Q: What is most distinctive about the place where this nanobody sits on its target, the HTH cro/C1-type domain-containing protein?

A: An arginine on the target, which the starting model surrounds with binder aromatics. Two framework phenylalanines and a CDR3 tyrosine all rest against it. Around it lie a greasy patch, several charged side chains and a loop with exposed backbone. Structures and outcomes alike are computed here, not measured: every verdict on binding is a prediction drawn from a modelled interface.

Q: Here are the two chains, each numbered sequentially from its first residue.
Target: MSILKTKIHELRRERNMKQEELAKLVGVRRETIGHLENERYNPSLKLAMDIAKVFGKSVEEVFEFIDDEEE
Starting nanobody: QVQLQESGGGLVQAGDSLRLSCTTSGSLSSYYLLGWFRQAPGEEREFGASILWNGRIAYADSVKGRFTISRDNAKNTVYLQMNSLKAEDTAVYYCAATLAYRSGGSRSGYYWGQGTQVTVSS

Predicted starting complex, target first:
């Protein structure tokens, strides 16, 4: 199982951008952005790429899946 | 090279209108996001308004209803129409962009213009 870690909150705060403003740009509900920031939702590839492009970053600069390896 | 050049700033009275322009060095289709940020003295640069390649627009609450972002693809220009200006709108206004096809800007991931001063007196 992969665990998603994201820098969305940091990147939004640096820009004084609210969750609703980001959500409107990438075409989702504000709640979806909240879930992403709380690491409770794995975005589609399209959504992840769109969010990264709003911030001018690569997907890997914004999102990291950490494998849940027991060994 | 990405070059963004703002114009249209100046000194106005509260209640006045002003239109800012941002001319880009290439076709507007090269950009994912084009927008306007502003920085008041002693404050951090903050989001104001943006328009994406697909026409989606977002405004900060502080300017919603008073400012309108638009673009003219033929002129490679993005506009910010600022109506009902208030003293609190006094700031340096920066044009900002992200690229459609790659990441990376010079500051905070964005490409920036030099800024244009808007001063609103009471």
């Amino acid at each position: 199982m992969s665990i998603l870690k994201t820098k969305i909150h940091e990147l939004r705060r640096e820009r004084n951008m609210k969750q609703e403003e980001l959500a409107k740009l990438v075409g989702v509900r504000r709640e979806t952005i909240g879930h992403l920031e709380n690491e409770r939702y794995n975005p589609s590839l399209k959504l992840a790429m769109d969010i990264a492009k709003v911030f001018g970053k690569s997907v890997e600069e914004v999102f990291e899946f950490i494998d849940d390896e027991e060994e | 090279q990405v070059q963004l050049q703002e114009s249209g700033g100046g000194l106005v009275q509260a209640g006045d209108s002003l239109r800012l322009s941002c001319t880009t060095s290439g076709s507007l289709s090269s950009y994912y996001l084009l927008g306007w940020f502003r920085q008041a003295p002693g404050e951090e640069r903050e989001f104001g308004a943006s328009i994406l390649w697909n026409g989606r627009i977002a405004y900060a609450d502080s300017v919603k209803g008073r400012f309108t972002i638009s673009r003219d693809n033929a002129k490679n220009t993005v506009y910010l129409q600022m109506n009902s200006l208030k003293a609190e709108d006094t700031a340096v206004y920066y044009c900002a962009a992200t690229l459609a096809y790659r990441s990376g800007g010079s500051r905070s991931g964005y490409y920036w213009g030099q800024g244009t001063q808007v001063t609103v007196s009471s």

A: In those numbers, the arginine is target Arg15, touched by binder Phe37, Phe47 and Tyr110. Binder Leu33 and Tyr32, in CDR1, rest against target Val54, and binder Leu52 and Ala58, in CDR2, against target Leu25. In CDR3, binder Thr98 hydrogen-bonds to the backbone of target Lys53. Each candidate below is compared with the best design so far.

Q: Start in CDR3, with G104S and R107S together. With both mutations in the binder, is the complex with the target predicted to be more or less stable?

A: More stable, by a plain margin, so this candidate becomes the best design so far. Gly104 shares a backbone-to-backbone hydrogen bond with target Gly56, and Ser104 loses it, but binder Gly109 now makes one with the same residue. Position 107 has no lasting contact before or after. Elsewhere, binder Arg102 forms a salt bridge with target Glu61, and binder Ser108 hydrogen-bonds to it. The gain probably comes from this resettled loop, though the pair can't be divided into separate contributions.

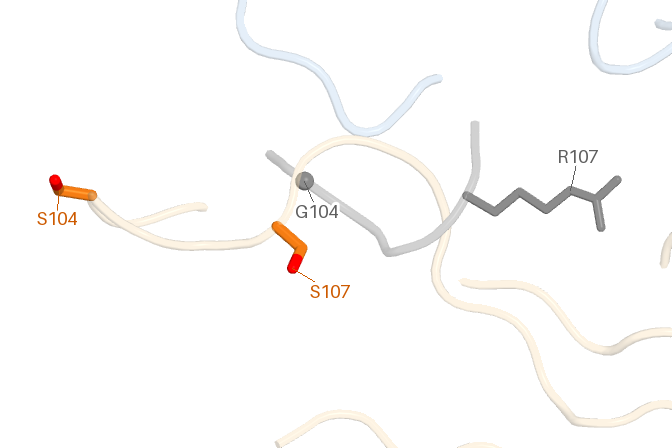
Close-up of G104S and R107S, with the old side chains in gray and the new ones in orange, the old binder being laid onto the new pose; no target residue, which would be blue, is close enough to be drawn. Throughout, dashed lines are the polar contacts of just the one model drawn; the description keeps to bonds found in a majority of the models.

Q: Next, I57L in CDR2 with S108K in CDR3. Is this variant predicted to be a poorer binder of the target than the best design so far?

A: Yes, a poorer binder, by a plain margin, and it is not carried forward. Residue 57 only grazes target Lys24 and Leu25, as isoleucine or as leucine. At 108, the serine's hydrogen bond to target Glu61 disappears and the lysine finds no lasting partner, even though its charge is opposite to the glutamate's. Binder Lys64 also ends up near target Lys24, a pairing of like charges. Those changes may explain the drop, but the two mutations are not separated.

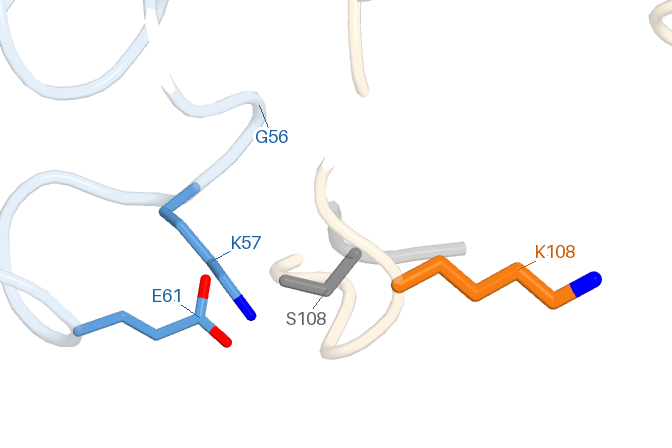
Close-up of S108K, with target residues Gly56, Lys57 and Glu61.

Q: Take the CDR3 tyrosine beside Arg15. Can Y110L be regarded as beneficial for engagement of the target?

A: No, it is predicted to be detrimental, by a plain margin, so Tyr110 stays. The tyrosine rests against target Arg15 and Phe55 and hydrogen-bonds to the backbone of target Val54. Leucine merely brushes the first two and has no hydroxyl for the third. Binder Ser108 also loses its hydrogen bond to Glu61. The likely reason is the loss of a broad aromatic ring, perhaps along with its hydroxyl.

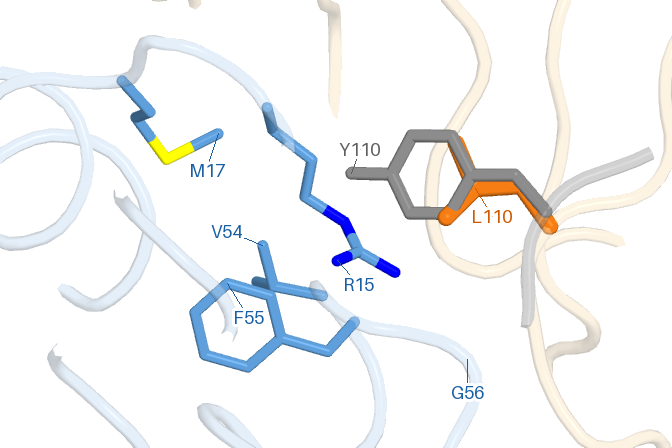
Close-up of Y110L, with target residues Arg15, Met17, Val54, Phe55 and Gly56.

Q: Now CDR1, with Y32L and L33G together. Does the pair strengthen the modelled hold on the target?

A: No, predicted binding gets much weaker, and the pair is dropped. Before the change, Tyr32 hydrogen-bonds to target Asp50 and lies against Lys53 and Val54, while Leu33 also covers Val54. The model can't place the variant reliably, so its new contacts can't be read. Glycine has no side chain to cover a greasy valine, which may be part of the problem, but this candidate doesn't show which mutation matters more.

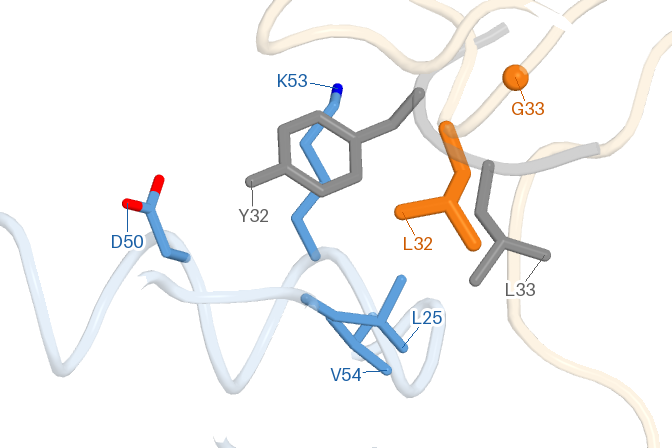
Close-up of Y32L and L33G, with target residues Leu25, Asp50, Lys53 and Val54.

Q: Then consider a gentler change at one of those positions, L33I alone. Is the complex predicted to be more or less stable?

A: Far less stable, so Leu33 remains. Leucine rests against target Val54; with isoleucine, the binder's placement becomes too uncertain to interpret. The two side chains are equally greasy and equal in size, differing only in where they branch. Lost greasiness therefore can't be the explanation. A demand for leucine's particular shape is a reasonable guess, but the contacts don't prove it.

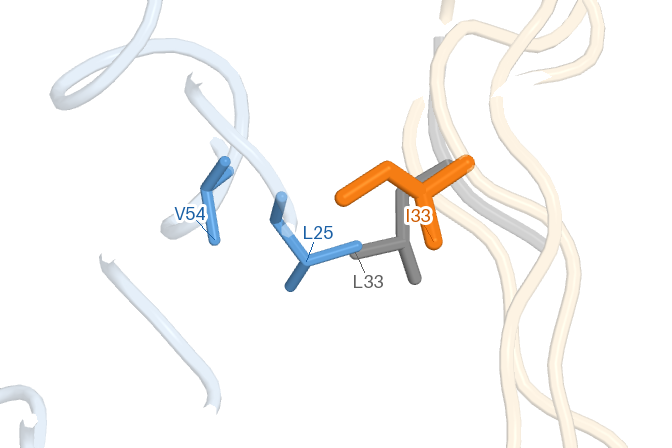
Close-up of L33I, with target residues Leu25 and Val54.

Q: In CDR2, L52F comes with N54D. Is this variant predicted to be a poorer binder than the best design so far?

A: Yes, a far poorer binder, and neither mutation is kept. Leu52 rests against target Leu25, whereas Asn54 has no lasting contact with the target. The variant's modelled position is unreliable, so there is no telling what Phe52 or Asp54 would touch. Phenylalanine is larger than leucine and may crowd this spot, but the new negative charge at 54 could be just as much to blame.

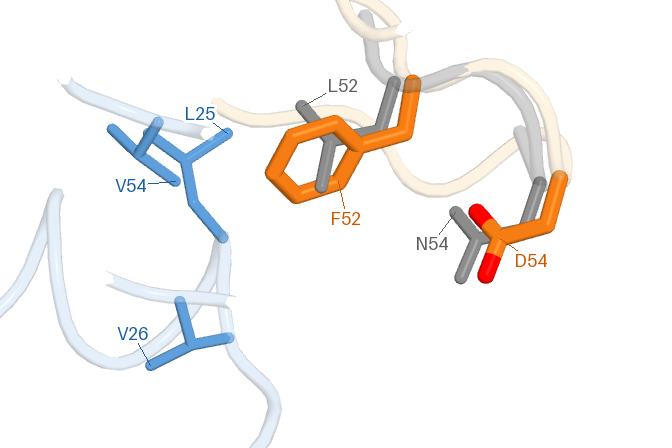
Close-up of L52F and N54D, with target residues Leu25, Val26 and Val54.

Q: A little further along CDR2 is a small residue. Can A58M be regarded as beneficial for engagement of the target?

A: No, it is predicted to be strongly detrimental, and Ala58 stays. The alanine sits against target Leu25. Methionine is greasy too, but much longer, and with it the model no longer settles on a trustworthy arrangement. The mutation stands alone here, so the drop belongs to it. Too much bulk in a close-fitting spot is the plausible reading.

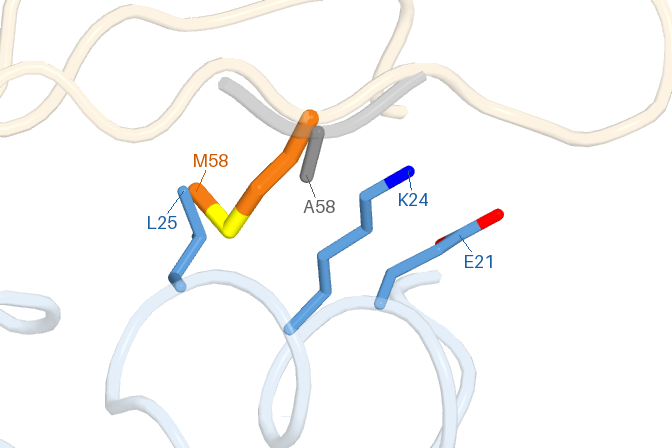
Close-up of A58M, the variant laid onto the earlier design's pose, with target residues Glu21, Lys24 and Leu25.

Q: W53S in CDR2 is paired with S103G in CDR3. Does this strengthen how the binder is predicted to hold the target?

A: Yes, it strengthens predicted binding by a plain margin, and this candidate becomes the best design so far. Neither position has a lasting contact with the target, before or after. The changes appear around them: binder Leu52 now also reaches target Val54, and Arg56 settles against Gly27, while Tyr32 gives up its hydrogen bond to Asp50. Any benefit is therefore probably indirect, and it can't be assigned to one mutation.

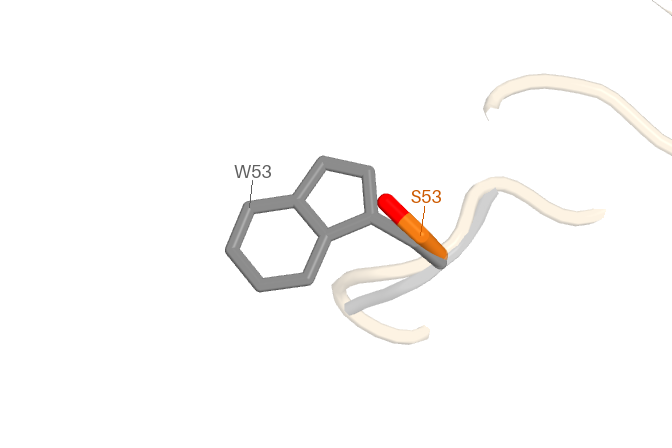
Close-up of W53S, where no target residue is close enough to be drawn.

Q: Two CDR2 positions change next, R56F and A58I. Is the complex predicted to be more or less stable?

A: Far less stable, so both original residues remain. Arg56 lies against target Leu25 and Gly27, and Ala58 against Glu21 and Leu25. The variant has no dependable pose to compare. Isoleucine is bulkier than alanine, so crowding at 58 is again a possible cause, but the simultaneous loss of the arginine's charge and reach prevents a clean verdict on either.

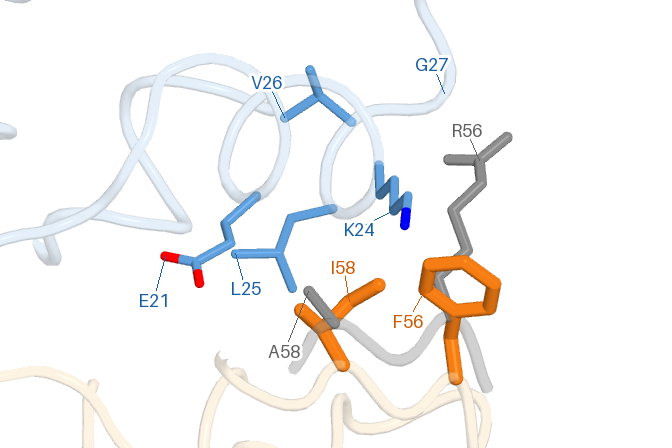
Close-up of R56F and A58I, with target residues Glu21, Lys24, Leu25, Val26 and Gly27.

Q: Back in CDR3, S107P joins Y110F. Is this variant predicted to be a poorer binder than the best design so far?

A: No, a roughly equivalent one, and the best design so far stays as it is. Phe110 keeps the tyrosine's contact with target Arg15 and Phe55 but, lacking the hydroxyl, loses the hydrogen bond to the backbone of Val54. Meanwhile Pro107 gains a hydrogen bond from its own backbone to target Lys57. The gain may offset the loss, or the hydroxyl may matter little; the pair doesn't say which.

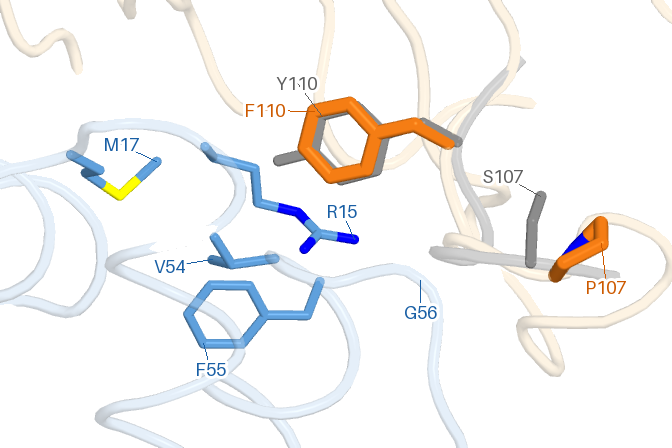
Close-up of S107P and Y110F, with target residues Arg15, Met17, Val54, Phe55 and Gly56.

Q: The same Y110F now comes with L33P in CDR1. Can the pair be regarded as beneficial for engagement of the target?

A: No, it is predicted to be strongly detrimental, and it is set aside. Leu33 covers target Val54, and Tyr110 touches Arg15 and Phe55 while bonding to the backbone of Val54. No reliable pose shows what replaces these contacts. Since Y110F is part of a roughly neutral candidate elsewhere, suspicion leans towards proline, which stiffens the chain, but that remains an inference across different pairs.

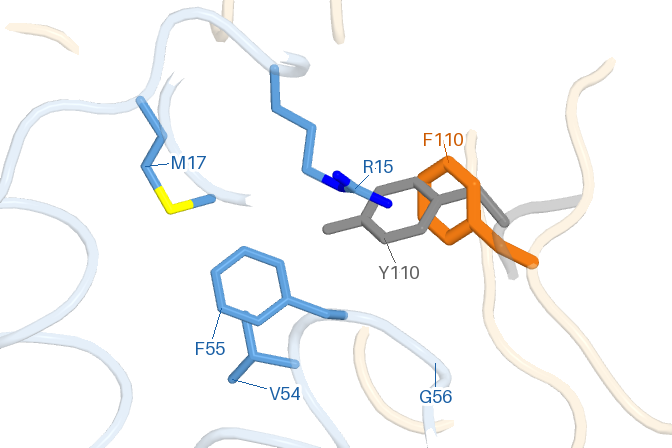
Close-up of Y110F, the variant laid onto the earlier design's pose, with target residues Arg15, Met17, Val54, Phe55 and Gly56.

Q: Look at the start of CDR3. Does T98A strengthen how the binder is predicted to hold the target?

A: No, predicted binding gets much weaker, so Thr98 stays. The threonine's side chain hydrogen-bonds to the backbone of target Lys53 and rests against Gly56. Alanine can't make that bond. In the model the whole binder moves to a different pose, where Ala98 only skims Leu25. Losing a polar anchor is the likely cause, though the shift makes a contact-by-contact comparison unsafe.

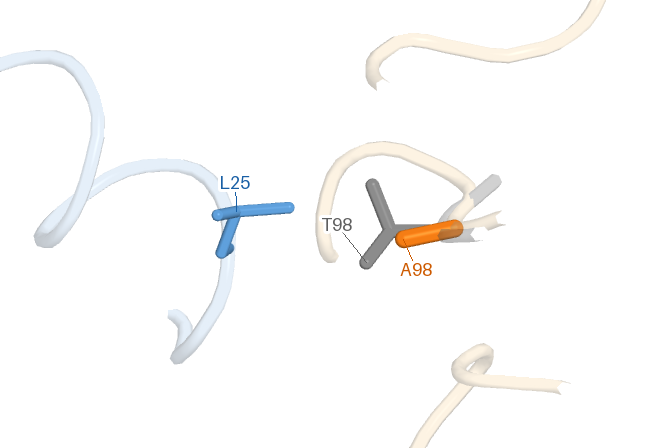
Close-up of T98A, the old binder laid onto the new pose, with target residue Leu25.

Q: Return to residue 52, now with L52I alone. Is the complex predicted to be more or less stable?

A: More stable, by a plain margin, and this candidate becomes the best design so far. Ile52 keeps its contact with target Leu25 but gives up the one with Val54, while binder Ser50 now touches Leu25 as well. The side chain stays greasy and similar in size, which suits a leucine neighbour. Even so, one contact lost and one gained don't really explain the improvement.

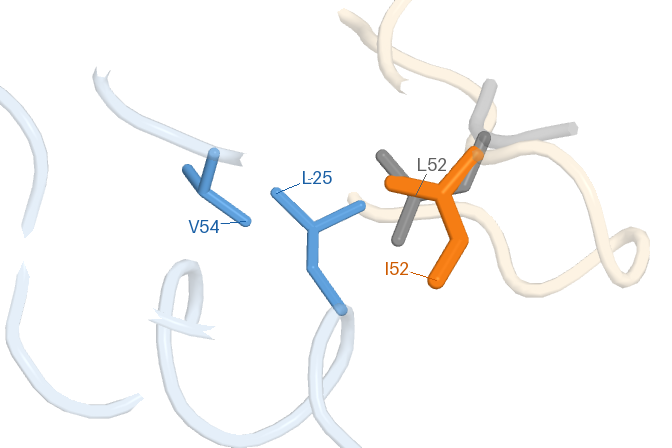
Close-up of L52I, with target residues Leu25 and Val54.

Q: L33I returns, this time with Y110V. Is this variant predicted to be a poorer binder than the best design so far?

A: Yes, a far poorer binder, and it goes no further. Leu33's cover over target Val54 and Tyr110's contacts with Arg15, Phe55 and the backbone of Val54 are all put at risk, and the model offers no firm replacement pose. L33I on its own is already predicted to be very damaging, so this pair says little about valine at 110, beyond the fact that it doesn't rescue the binder.

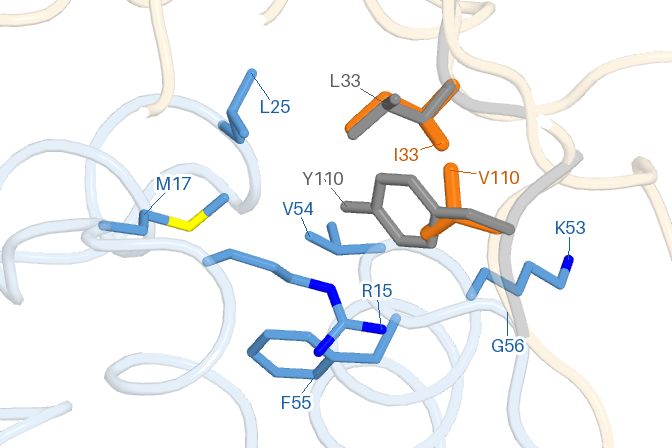
Close-up of L33I and Y110V, the variant laid onto the earlier design's pose, with target residues Arg15, Met17, Leu25, Lys53, Val54, Phe55 and Gly56.

Q: A58M also returns, with Y59H beside it. Can the pair be regarded as beneficial for engagement of the target?

A: No, it is predicted to be strongly detrimental, and Ala58 and Tyr59 stay. This time the contacts are readable. Met58 touches target Glu21, Lys24 and Leu25, one residue more than alanine does. His59 loses a glancing contact with Glu21, and binder Arg56 comes away from Val26. More contact at 58 evidently doesn't mean a better predicted fit; the extra bulk may cost more than it earns.

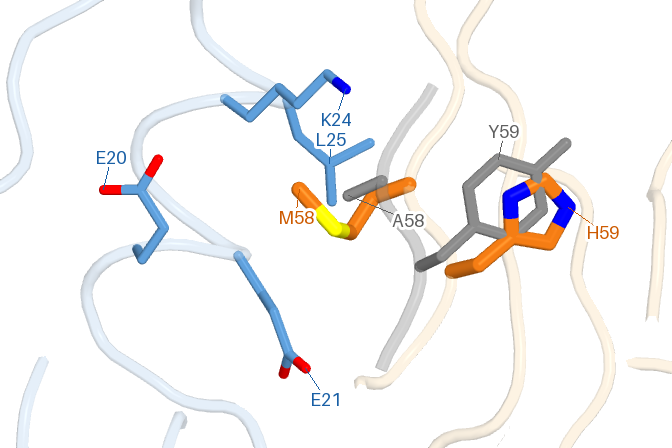
Close-up of A58M and Y59H, with target residues Glu20, Glu21, Lys24 and Leu25.

Q: In CDR1, Y32Q is tried by itself. Does it strengthen how the binder is predicted to hold the target?

A: No, predicted binding gets much weaker, and Tyr32 remains. The tyrosine spreads across target Asp50, Lys53 and Val54; glutamine touches only Lys53. The backbones of binder Ser107 and Ser108 gain hydrogen bonds to Lys57 and Arg15, but Gly109 loses its backbone pairing with Gly56. Glutamine is polar and has no ring, so it probably can't replace the tyrosine's broad cover.

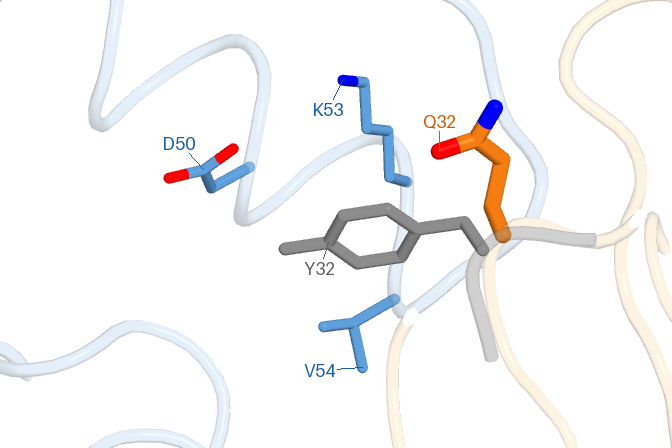
Close-up of Y32Q, with target residues Asp50, Lys53 and Val54.

Q: Residue 98 changes once more, with T98R. Is the complex predicted to be more or less stable?

A: Far less stable, so Thr98 stays. The binder again shifts to a different pose, without the threonine's bond to the backbone of Lys53 or its contact with Gly56. Arg98 finds a salt bridge with target Glu21 and a hydrogen bond to the backbone of Asn16, but it also lies against Lys18, which has the same charge. The new contacts evidently don't compensate; the arginine is probably too large for threonine's place.

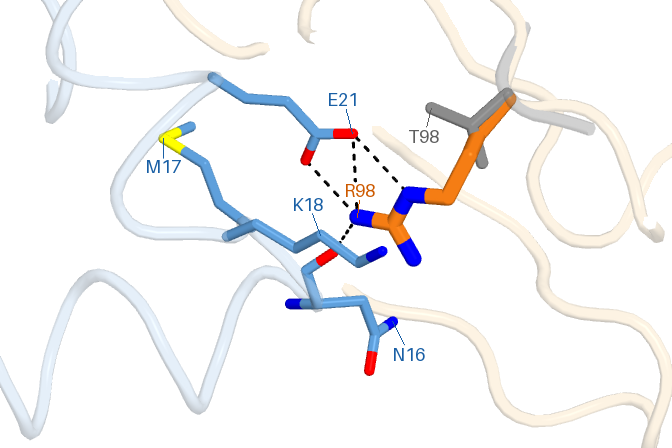
Close-up of T98R, the old binder laid onto the new pose, with target residues Asn16, Met17, Lys18 and Glu21.

Q: L33Y comes with I57L. Is this variant predicted to be a poorer binder than the best design so far?

A: Yes, a far poorer binder, and it is not adopted. Leu33 rests against target Val54, and Ile57 just grazes Lys24 and Leu25. With no trustworthy pose, the new contacts are unknown. Tyrosine is much larger than leucine and may not fit at 33, though I57L can't be formally cleared.

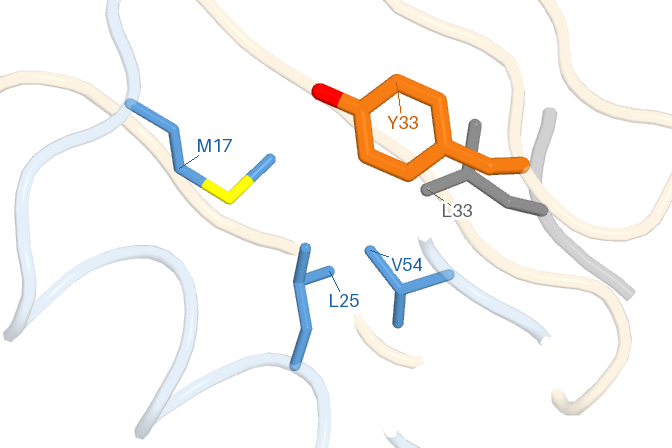
Close-up of L33Y, with target residues Met17, Leu25 and Val54.

Q: Which design stands at the end?

A: The one carrying G104S, R107S, W53S, S103G and L52I. It is predicted to bind far better than the starting nanobody, with moderate confidence in its modelled interface. Whether it binds in reality is unknown.
Final nanobody: QVQLQESGGGLVQAGDSLRLSCTTSGSLSSYYLLGWFRQAPGEEREFGASIISNGRIAYADSVKGRFTISRDNAKNTVYLQMNSLKAEDTAVYYCAATLAYRGSGSSSGYYWGQGTQVTVSS

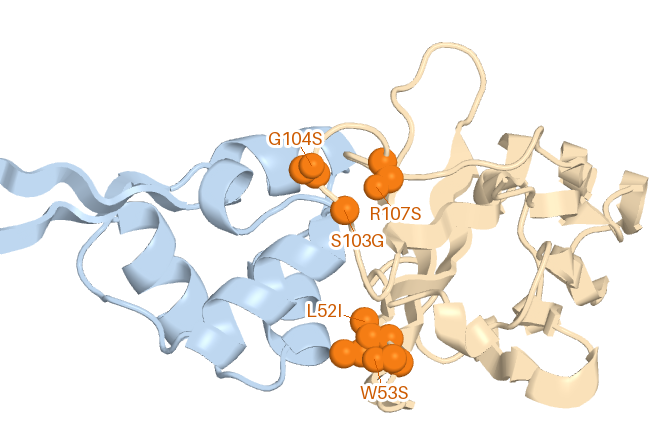
The whole final complex, with the target in pale blue, the binder in pale orange and the side chains that differ from the start shown as orange spheres.

Q: What, then, does this target want from a binder?

A: The predictions favor a snug, mostly greasy contact held in place by a few polar anchors. At 33, keep leucine against target Val54: isoleucine alone is very damaging, and the candidates with glycine, proline or tyrosine there fare no better. At 32, keep an aromatic side chain over Asp50, Lys53 and Val54. At 110, an aromatic ring suits Arg15 and Phe55; leucine is worse, while the need for tyrosine's hydroxyl is unsettled.

At 98, a small side chain that can hydrogen-bond to the backbone of Lys53 is favored, since both alanine and arginine fail badly in the predictions. In CDR2, position 58 wants to stay small beside Leu25, and 52 favors isoleucine over leucine; phenylalanine there is only seen alongside another mutation.

Charge matters too. In the final model, binder Arg102 pairs with Glu61 and Asp61 with Lys18, while Ser108 hydrogen-bonds to Lys57 and Glu61. These look worth keeping, although only 108 is ever changed, and never alone.

Q: And what should a designer avoid?

A: Avoid bulk at 58, loss of the ring at 32 or 110, and any casual swap at 33 or 98. Don't count contacts as if each were a gain, because Met58 and Arg98 both find new ones in candidates predicted to be far worse. And don't overlook residues that miss the target: small side chains at 53, 103, 104 and 107 appear in the improved candidates, though always in pairs, so their separate effects remain open.